A lysine on a β-strand of the target stands out at this site, because it faces a pair of acidic side chains on the starting nanobody. The target is the protein component of ribonuclease P from a Deltaproteobacteria bacterium. All structures and binding outcomes described here come from computational prediction, not from measurement.

Target sequence: MKGKEGSSFSKEERLLRPEDFTRVRKSGKRLSTRSFNLYLLQNGLGTRRLGIAVSAKTGGAVKRNRIKRLLREFFRQNKALFPDSTDVFISVKTLEHAAGLKCVEEELKKALGPPGPASG

Starting nanobody: QVQLVESGGGLVQAGGSLRLSCAASGRTSSNQDMGWFRQAPGKERESVAAIYPSLDWTHYADSVKGRFTISRDNSKNTVYLQMNSLKPEDTAVYYCAAEDPDNPKGLGDFAYWGQGTQVTVSS

Co-folded model of the target and the binder:
Amino acid sequence: MKGKEGSSFSKEERLLRPEDFTRVRKSGKRLSTRSFNLYLLQNGLGTRRLGIAVSAKTGGAVKRNRIKRLLREFFRQNKALFPDSTDVFISVKTLEHAAGLKCVEEELKKALGPPGPASG
Amino acid sequence: QVQLVESGGGLVQAGGSLRLSCAASGRTSSNQDMGWFRQAPGKERESVAAIYPSLDWTHYADSVKGRFTISRDNSKNTVYLQMNSLKPEDTAVYYCAAEDPDNPKGLGDFAYWGQGTQVTVSS
């Protein structure tokens, strides 16, 4: 019953359990962008789930909380870009290029968006 | 490295059907993401369909939804594109593409490409 496309980010859409986090990181498909590593794993649950990790070495608590808010906002507004029934774990590599929502959106839309024209 | 060979193109009347095949050889896996792209004269190459085995997920361009079906033979490294209800607008060179499984940058990021097969749909 979790087919709703909206701007909410419910408890059922959160990837919180340590064993789920480990499974997605170890077994998932890894996509790497300038600022993020994304790990994707089909879950069979009928819902998309998002987990976020930002290590203390990336920046101070205010900056870390800000990037988490930006990533949650991206997920809320762009659920259709995420494959159905998929766990997505996002590990933040750096805050250097993720200054605001526009930058976060640009990187993640390229990583999650439909196939585009081939380069070359 | 991966080699991709497309086949099944040709000339067909509008409303007709064709089935394209893409045989992959070299460094391949059953979990490798693959897709079909096309390029019409004077236009940029565009995505048609993609199959993501590790995610049990497929994607189609809006212009082909309901008419084209991408599929994979589980026993082979072969991907198919079944094209039904063809229109003159579908005329293009069709390319098979495959991801580099060691360095994927996005769901639409394909590193290996075939030489293409021509599909011509006459009115």

Residues are numbered sequentially along each chain, without an antibody numbering scheme. At the start, binder Asp33 (CDR1) and Glu99 (CDR3) form salt bridges with that lysine, target Lys29. In CDR2, Leu55, Trp57 and His59 rest on target Leu40, Pro83 and Pro114 respectively, while framework residues meet the target's proline-rich tail. Each round makes substitutions in the reference, the best design so far, and is judged against it.

Round 1 introduces Pro104→His and Gly106→Tyr in CDR3, and predicted binding is weaker. The original proline only grazes target residues Lys29 to Ser32, and the glycine grazes Leu31, Lys110 and Ala111. The variant has no reliable pose. Proline and glycine both shape loops, so an altered CDR3 conformation is plausible, but neither substitution can be singled out.

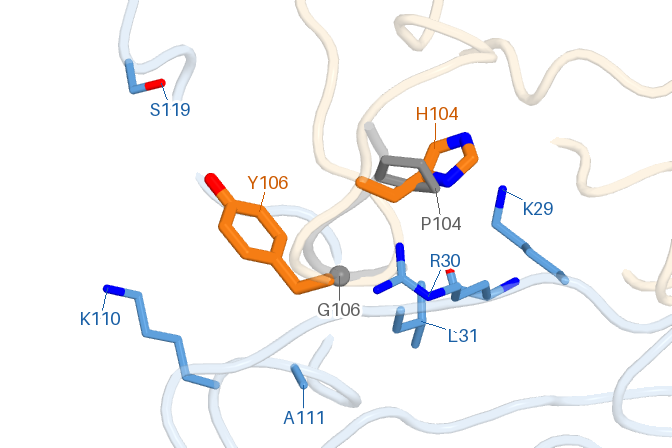
Pro104→His and Gly106→Tyr near target Lys29, Arg30, Leu31 and Ala111, with old side chains in gray, new ones in orange and target residues in blue. Throughout, dashed lines are the polar contacts of just the one model drawn; a bond that most other predictions lack is treated as absent in the text.

In round 2, Leu55→His in CDR2 is expected to give a much weaker binder. The leucine lies against target Leu40, whereas the histidine variant cannot be placed with confidence. A polar ring is probably a poor partner for this nonpolar surface.

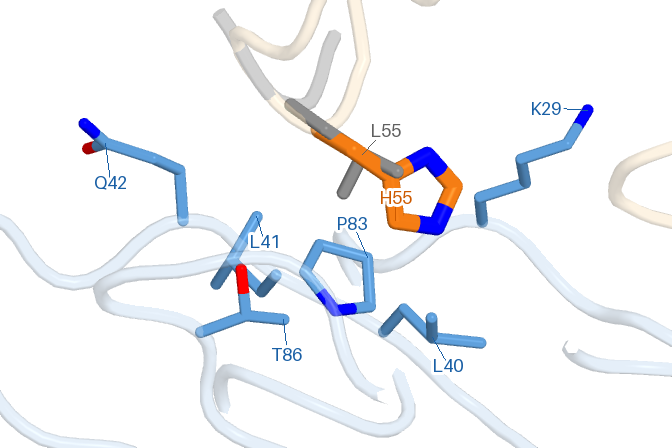
Leu55→His, overlaid on the earlier pose, near target Lys29, Leu40, Leu41 and Pro83.

Round 3 pairs Ser54→His in CDR2 with Lys105→Asp in CDR3, and the modelled interface deteriorates sharply. Ser54 has only a glancing contact with target Lys29, as does Lys105 with Leu31, Ser32 and Ala111. No dependable pose emerges. The added bulk or the charge reversal could be responsible, but such light contacts do not explain the loss.

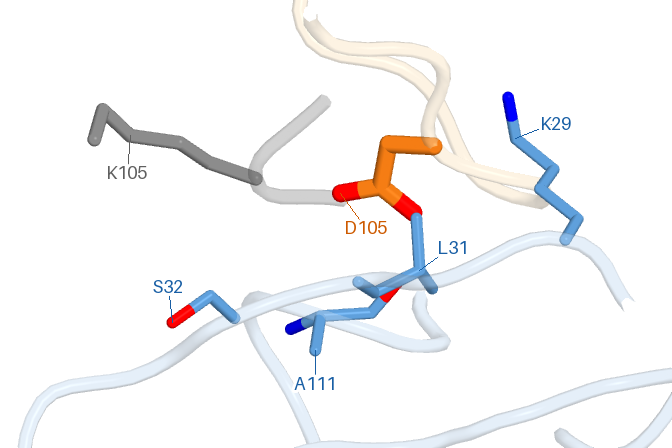
Lys105→Asp, overlaid on the earlier pose, near target Lys29, Leu31, Ser32 and Ala111.

With Leu107→Ile in CDR3, round 4, predicted binding is stronger. The leucine contacts target Lys29, Leu31 and Pro83 and makes a backbone hydrogen bond with Ala111. The isoleucine keeps Lys29 and Leu31, exchanges Pro83 for Leu40, and pairs its backbone with that of Arg30 instead. The pose shifts, bringing binder Leu55 onto target Leu41 and Trp57 onto Leu40, while His59 gains a hydrogen bond to the backbone of target Leu112. Isoleucine branches at its β-carbon and favors an extended backbone, which may suit pairing with the target strand. This variant becomes the reference.

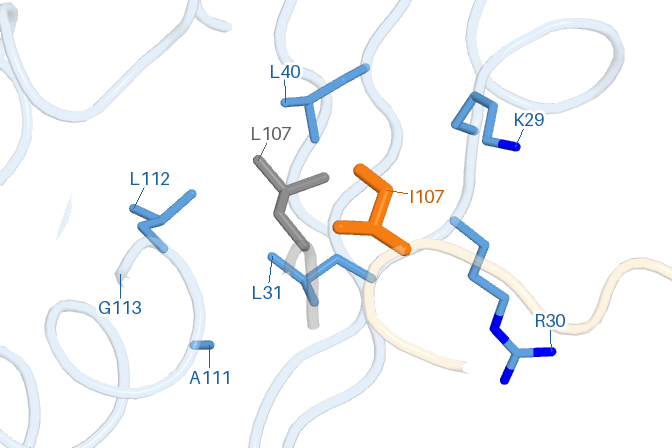
Leu107→Ile with target Lys29, Arg30, Leu31, Leu40 and Ala111.

Round 5 tests Asp56→Gln and Trp57→Asn in CDR2, and the result is expected to be a far weaker binder. Asp56 merely brushes target Gln42, but Trp57 covers Leu40, Phe82, Pro83 and Leu112. The variant's pose is uncertain. A small amide is unlikely to replace an indole on this hydrophobic patch, although the tryptophan substitution is not tested alone.

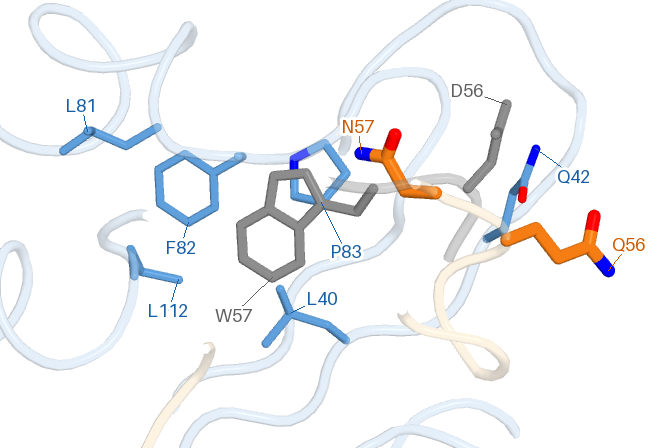
Trp57→Asn and Asp56→Gln near target Leu40, Gln42, Phe82, Pro83 and Leu112.

Round 6 combines Asp33→Gln with Ser54→Asn, and predicted binding is much weaker. Glutamine lacks the charge that Asp33 uses in its salt bridge with target Lys29, while Ser54 only skims Lys29 and Gln42. With no trustworthy pose to inspect, the lost salt bridge is a likely but unproven cause.

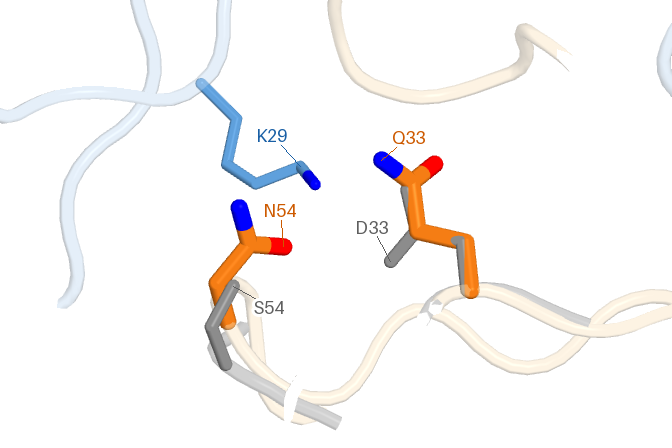
Ser54→Asn and Asp33→Gln, overlaid on the earlier pose, beside target Lys29.

After Asp33→Phe and Gly106→Ile in round 7, the modelled interface deteriorates severely. An aromatic ring replaces the carboxylate paired with target Lys29, and a branched side chain replaces a glycine that lightly touches Arg30. The binder is not confidently placed, and either substitution could contribute.

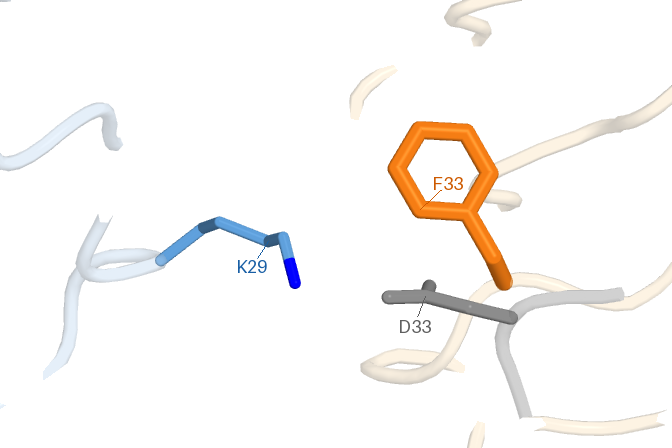
Asp33→Phe beside target Lys29.

Round 8 makes Asp33→Leu alone, and predicted binding is far weaker. The salt bridge with target Lys29 gives way to a faint contact, and the pose shifts. Binder Asn31 gains packing and a backbone hydrogen bond with Lys29, and Pro104 settles against target Arg30. However, Leu55 loses target Lys29 and Leu41, and Trp57 loses Leu40. Because leucine is close to aspartate in shape, the result suggests that the carboxylate helps hold the whole interface in register.

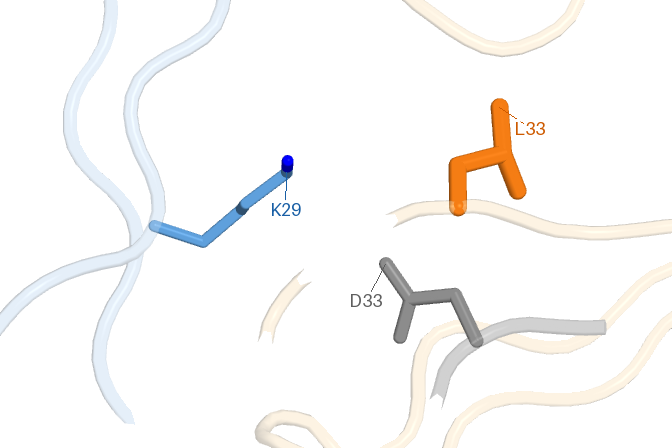
Asp33→Leu beside target Lys29.

In round 9, His59→Asp in CDR2 yields what is expected to be a much weaker binder. The histidine hydrogen-bonds to the backbone of target Leu112 and Gly113 and lies against Gly113 and Pro114. The variant has no well-defined pose. Aspartate is shorter, has no ring to set against the proline and cannot normally donate a hydrogen bond to a backbone carbonyl, any of which may matter.

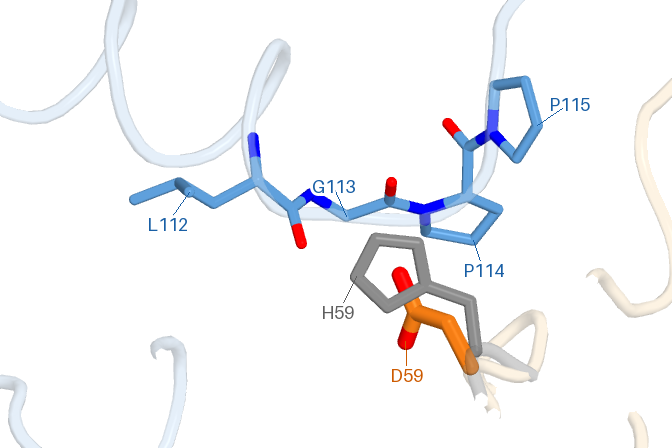
His59→Asp, overlaid on the earlier pose, near target Leu112, Gly113 and Pro114.

Round 10 introduces Leu55→Asn, and the modelled interface deteriorates markedly. In the current reference, Leu55 nestles among target Lys29, Leu40, Leu41 and Pro83, but no reliable pose is found with asparagine. The two side chains are similar in size, so this result, like that for histidine, points to a need for nonpolar character.

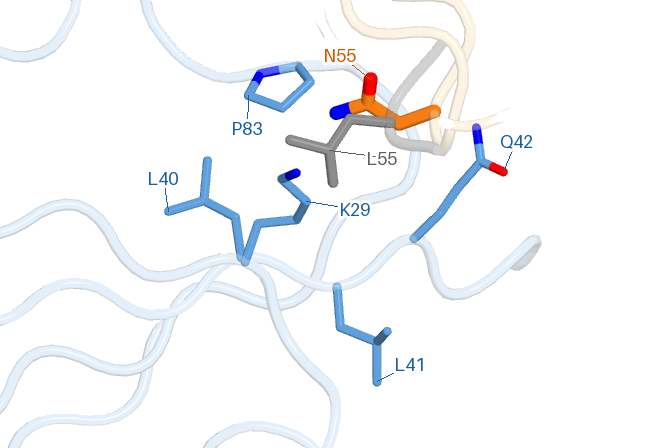
Leu55→Asn, overlaid on the earlier pose, near target Lys29, Leu40, Leu41 and Pro83.

With Tyr52→Leu and Leu55→Tyr together in CDR2, round 11, predicted binding is much weaker. Tyr52 makes only marginal contact with target Pro115, whereas Leu55 fills the space by Leu40 and Leu41. The variant's placement is uncertain. Tyrosine may be too large or too polar for that space, though an effect of removing Tyr52 cannot be excluded.

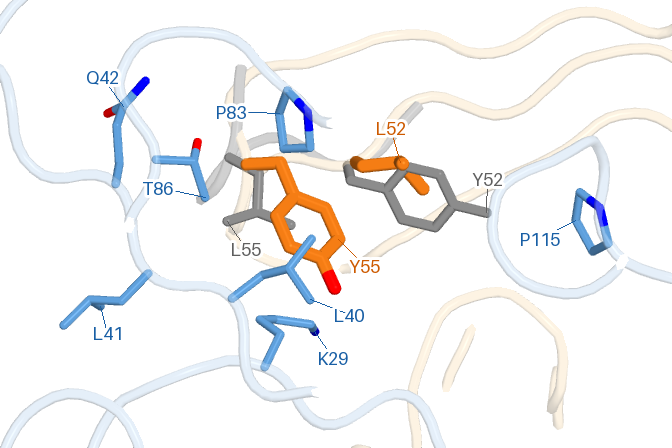
Leu55→Tyr and Tyr52→Leu, overlaid on the earlier pose, near target Leu40, Leu41, Pro83 and Pro115.

Round 12 makes Lys105→Arg and Gly106→Thr in CDR3, and the modelled interface improves. The lysine only brushes target Arg30. The arginine hydrogen-bonds to the backbone of target Arg25, Lys26 and Gly28, and its own backbone pairs with that of Arg30. Binder Pro104 also gains a backbone hydrogen bond to target Lys29, while Thr106, much like the glycine, stays in light contact with the strand. A guanidinium group can donate to several carbonyls at once, which would suit the end of the target helix here. The contacts point to arginine, but threonine may help by shaping the loop. Both substitutions are carried into the new reference.

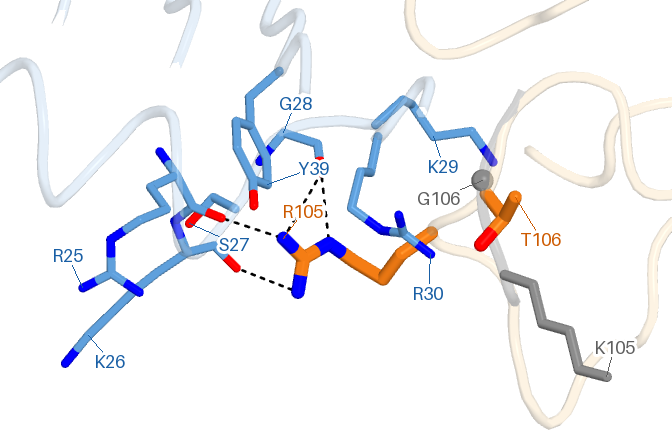
Lys105→Arg and Gly106→Thr, with the old binder overlaid on the new pose, near target Arg25, Lys26, Gly28, Lys29 and Arg30.

Round 13 applies Asp33→Glu and Thr106→Pro, and the variant is expected to be a far weaker binder. It has no dependable pose. Glutamate keeps the charge but may be too long for the salt bridge with target Lys29. Proline, replacing a threonine that grazes Lys29 and Arg30, could distort the backbone between binder Arg105 and Ile107. These possibilities cannot be separated.

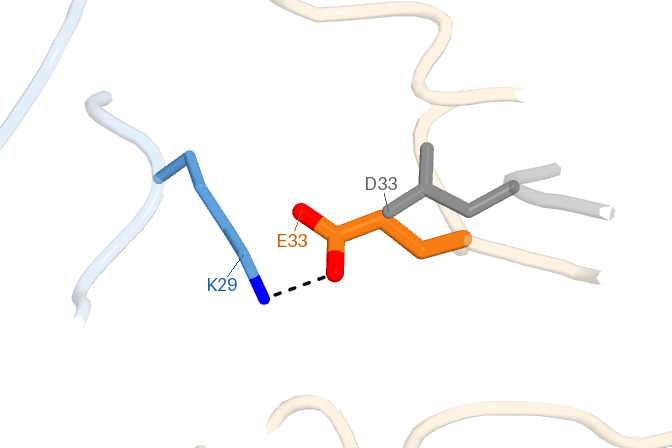
Asp33→Glu beside target Lys29.

For Trp57→Val and Ile107→Tyr in round 14, predicted binding is far weaker. Trp57 rests on target Leu40 and Pro83, and Ile107 lies against Lys29, Arg30, Leu31 and Leu40. The variant cannot be placed reliably. Shrinking one side chain and enlarging the other probably spoils the fit around Leu40, though their separate effects are unknown.

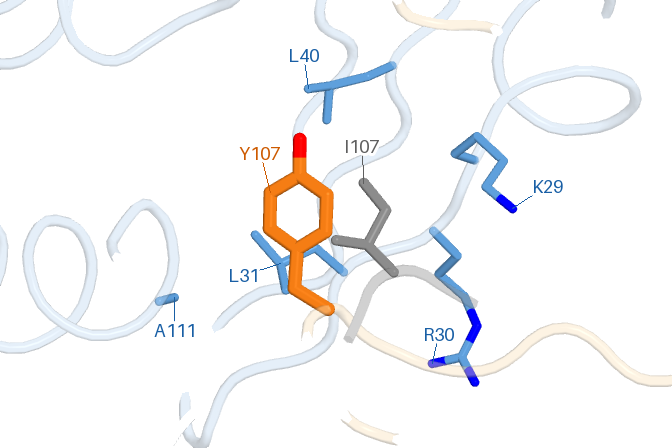
Ile107→Tyr, overlaid on the earlier pose, near target Lys29, Arg30, Leu31 and Leu40.

Round 15 combines Leu55→Ser with Ile107→Asp, and the modelled interface deteriorates. Both original side chains contact target Lys29 and Leu40, and their backbones hydrogen-bond to Gln42 and Arg30 respectively. The variant adopts a different pose, in which Ser55 hydrogen-bonds to the backbone of target Ser32 and touches Ala111, while Asp107 forms a salt bridge with target Lys57. These new polar contacts apparently do not make up for the original hydrophobic packing.

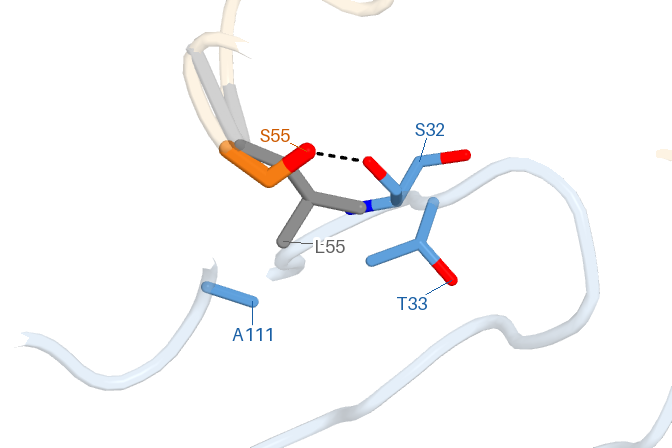
Leu55→Ser, with the old binder overlaid on the new pose, near target Ser32, Thr33 and Ala111.

In round 16, Arg105→Gln alone makes predicted binding much weaker. The backbone pairing with target Arg30 survives, but the hydrogen bonds to Arg25, Lys26 and Gly28 disappear, and binder Leu55 loses contact with target Leu41. Since Thr106 is still present, the arginine side chain evidently matters in its own right.

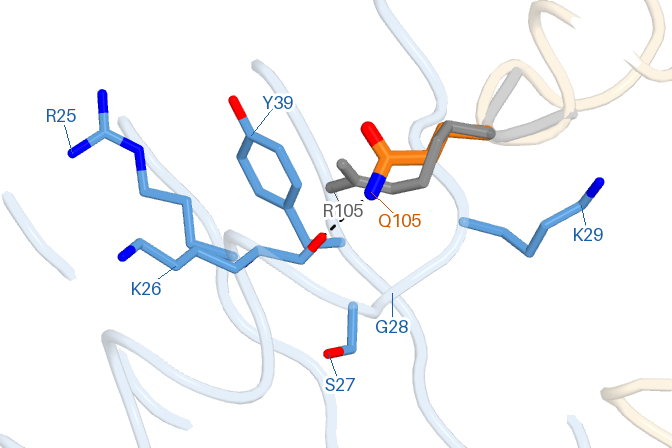
Arg105→Gln near target Arg25, Lys26, Gly28 and Lys29.

Round 17 introduces Met34→Phe in CDR1, and predicted binding is essentially unchanged. Neither side chain makes a persistent contact with the target, consistent with a position that usually points into the nanobody core. Binder Phe37 and Ala50 gain contacts with target Pro117 and Pro115 respectively, without clear benefit. The reference keeps Met34.

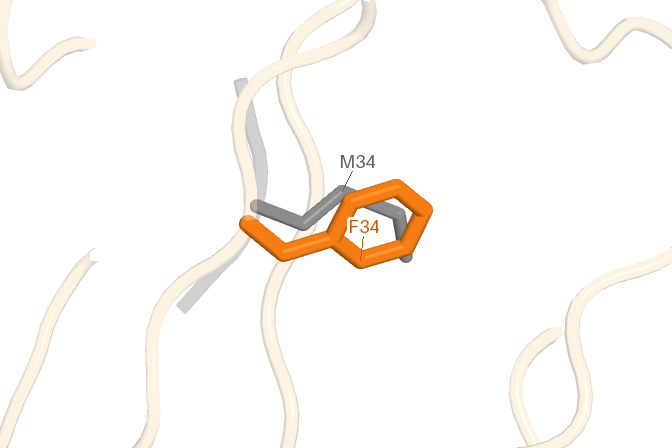
Met34→Phe, with no target residue close enough to be drawn.

With Arg105→Asn in round 18, the design is expected to be a much weaker binder. As with glutamine, the backbone still pairs with target Arg30, but the bonds to Arg25, Lys26 and Gly28 are lost. A shorter, neutral amide seems unable to supply the reach and hydrogen-bond donors of arginine.

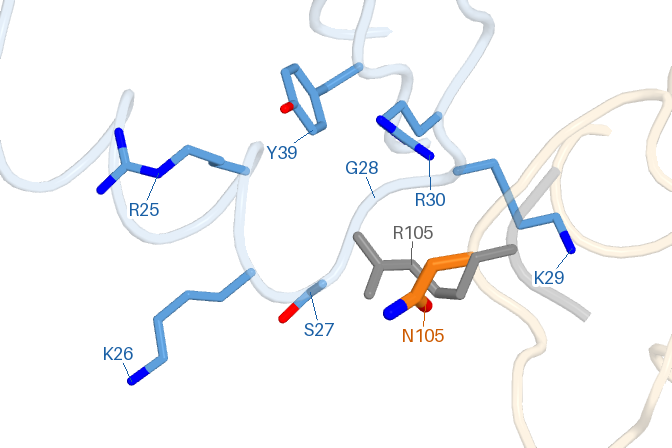
Arg105→Asn near target Arg25, Lys26, Gly28 and Arg30.

The best design overall is the round 12 reference, carrying Lys105→Arg, Gly106→Thr and Leu107→Ile. Its predicted binding is much stronger than that of the starting nanobody, although confidence in the modelled interface is only moderate.

Final nanobody: QVQLVESGGGLVQAGGSLRLSCAASGRTSSNQDMGWFRQAPGKERESVAAIYPSLDWTHYADSVKGRFTISRDNSKNTVYLQMNSLKPEDTAVYYCAAEDPDNPRTIGDFAYWGQGTQVTVSS

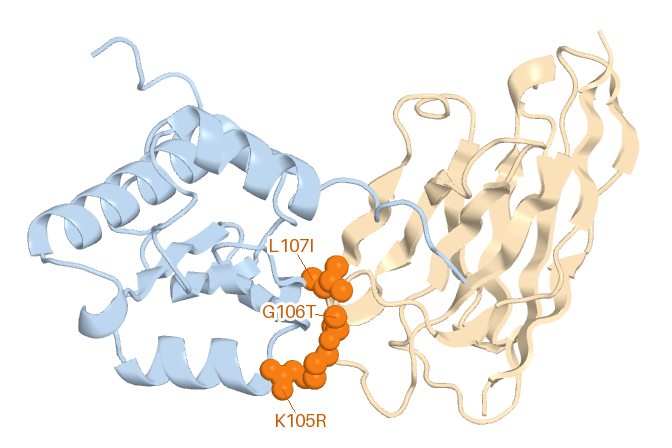
The whole final complex, with the target in pale blue, the binder in pale orange and the side chains that differ from the start as orange spheres.

The predictions favor a binder that surrounds target Lys29 and runs its CDR3 backbone along the strand at Arg30. Binder Asp33 and Glu99 supply negative charge for the lysine, although Glu99 is never varied. Arginine is preferred at binder position 105, where it reaches the backbone of target Arg25, Lys26 and Gly28. The hydrophobic surface around target Leu40 is best served by leucine at binder position 55 and isoleucine at 107, with Trp57 extending onto target Pro83. Binder His59 provides a hydrogen-bonding ring for the stretch from target Leu112 to Pro114.

The predictions disfavor removing the charge at binder position 33, placing polar side chains at 55, and using a neutral amide at 105 or aspartate at 59. Smaller residues at 57, tyrosine or aspartate at 107, and glutamate at 33 also fare poorly, but only in combination with other substitutions, so that guidance is less certain.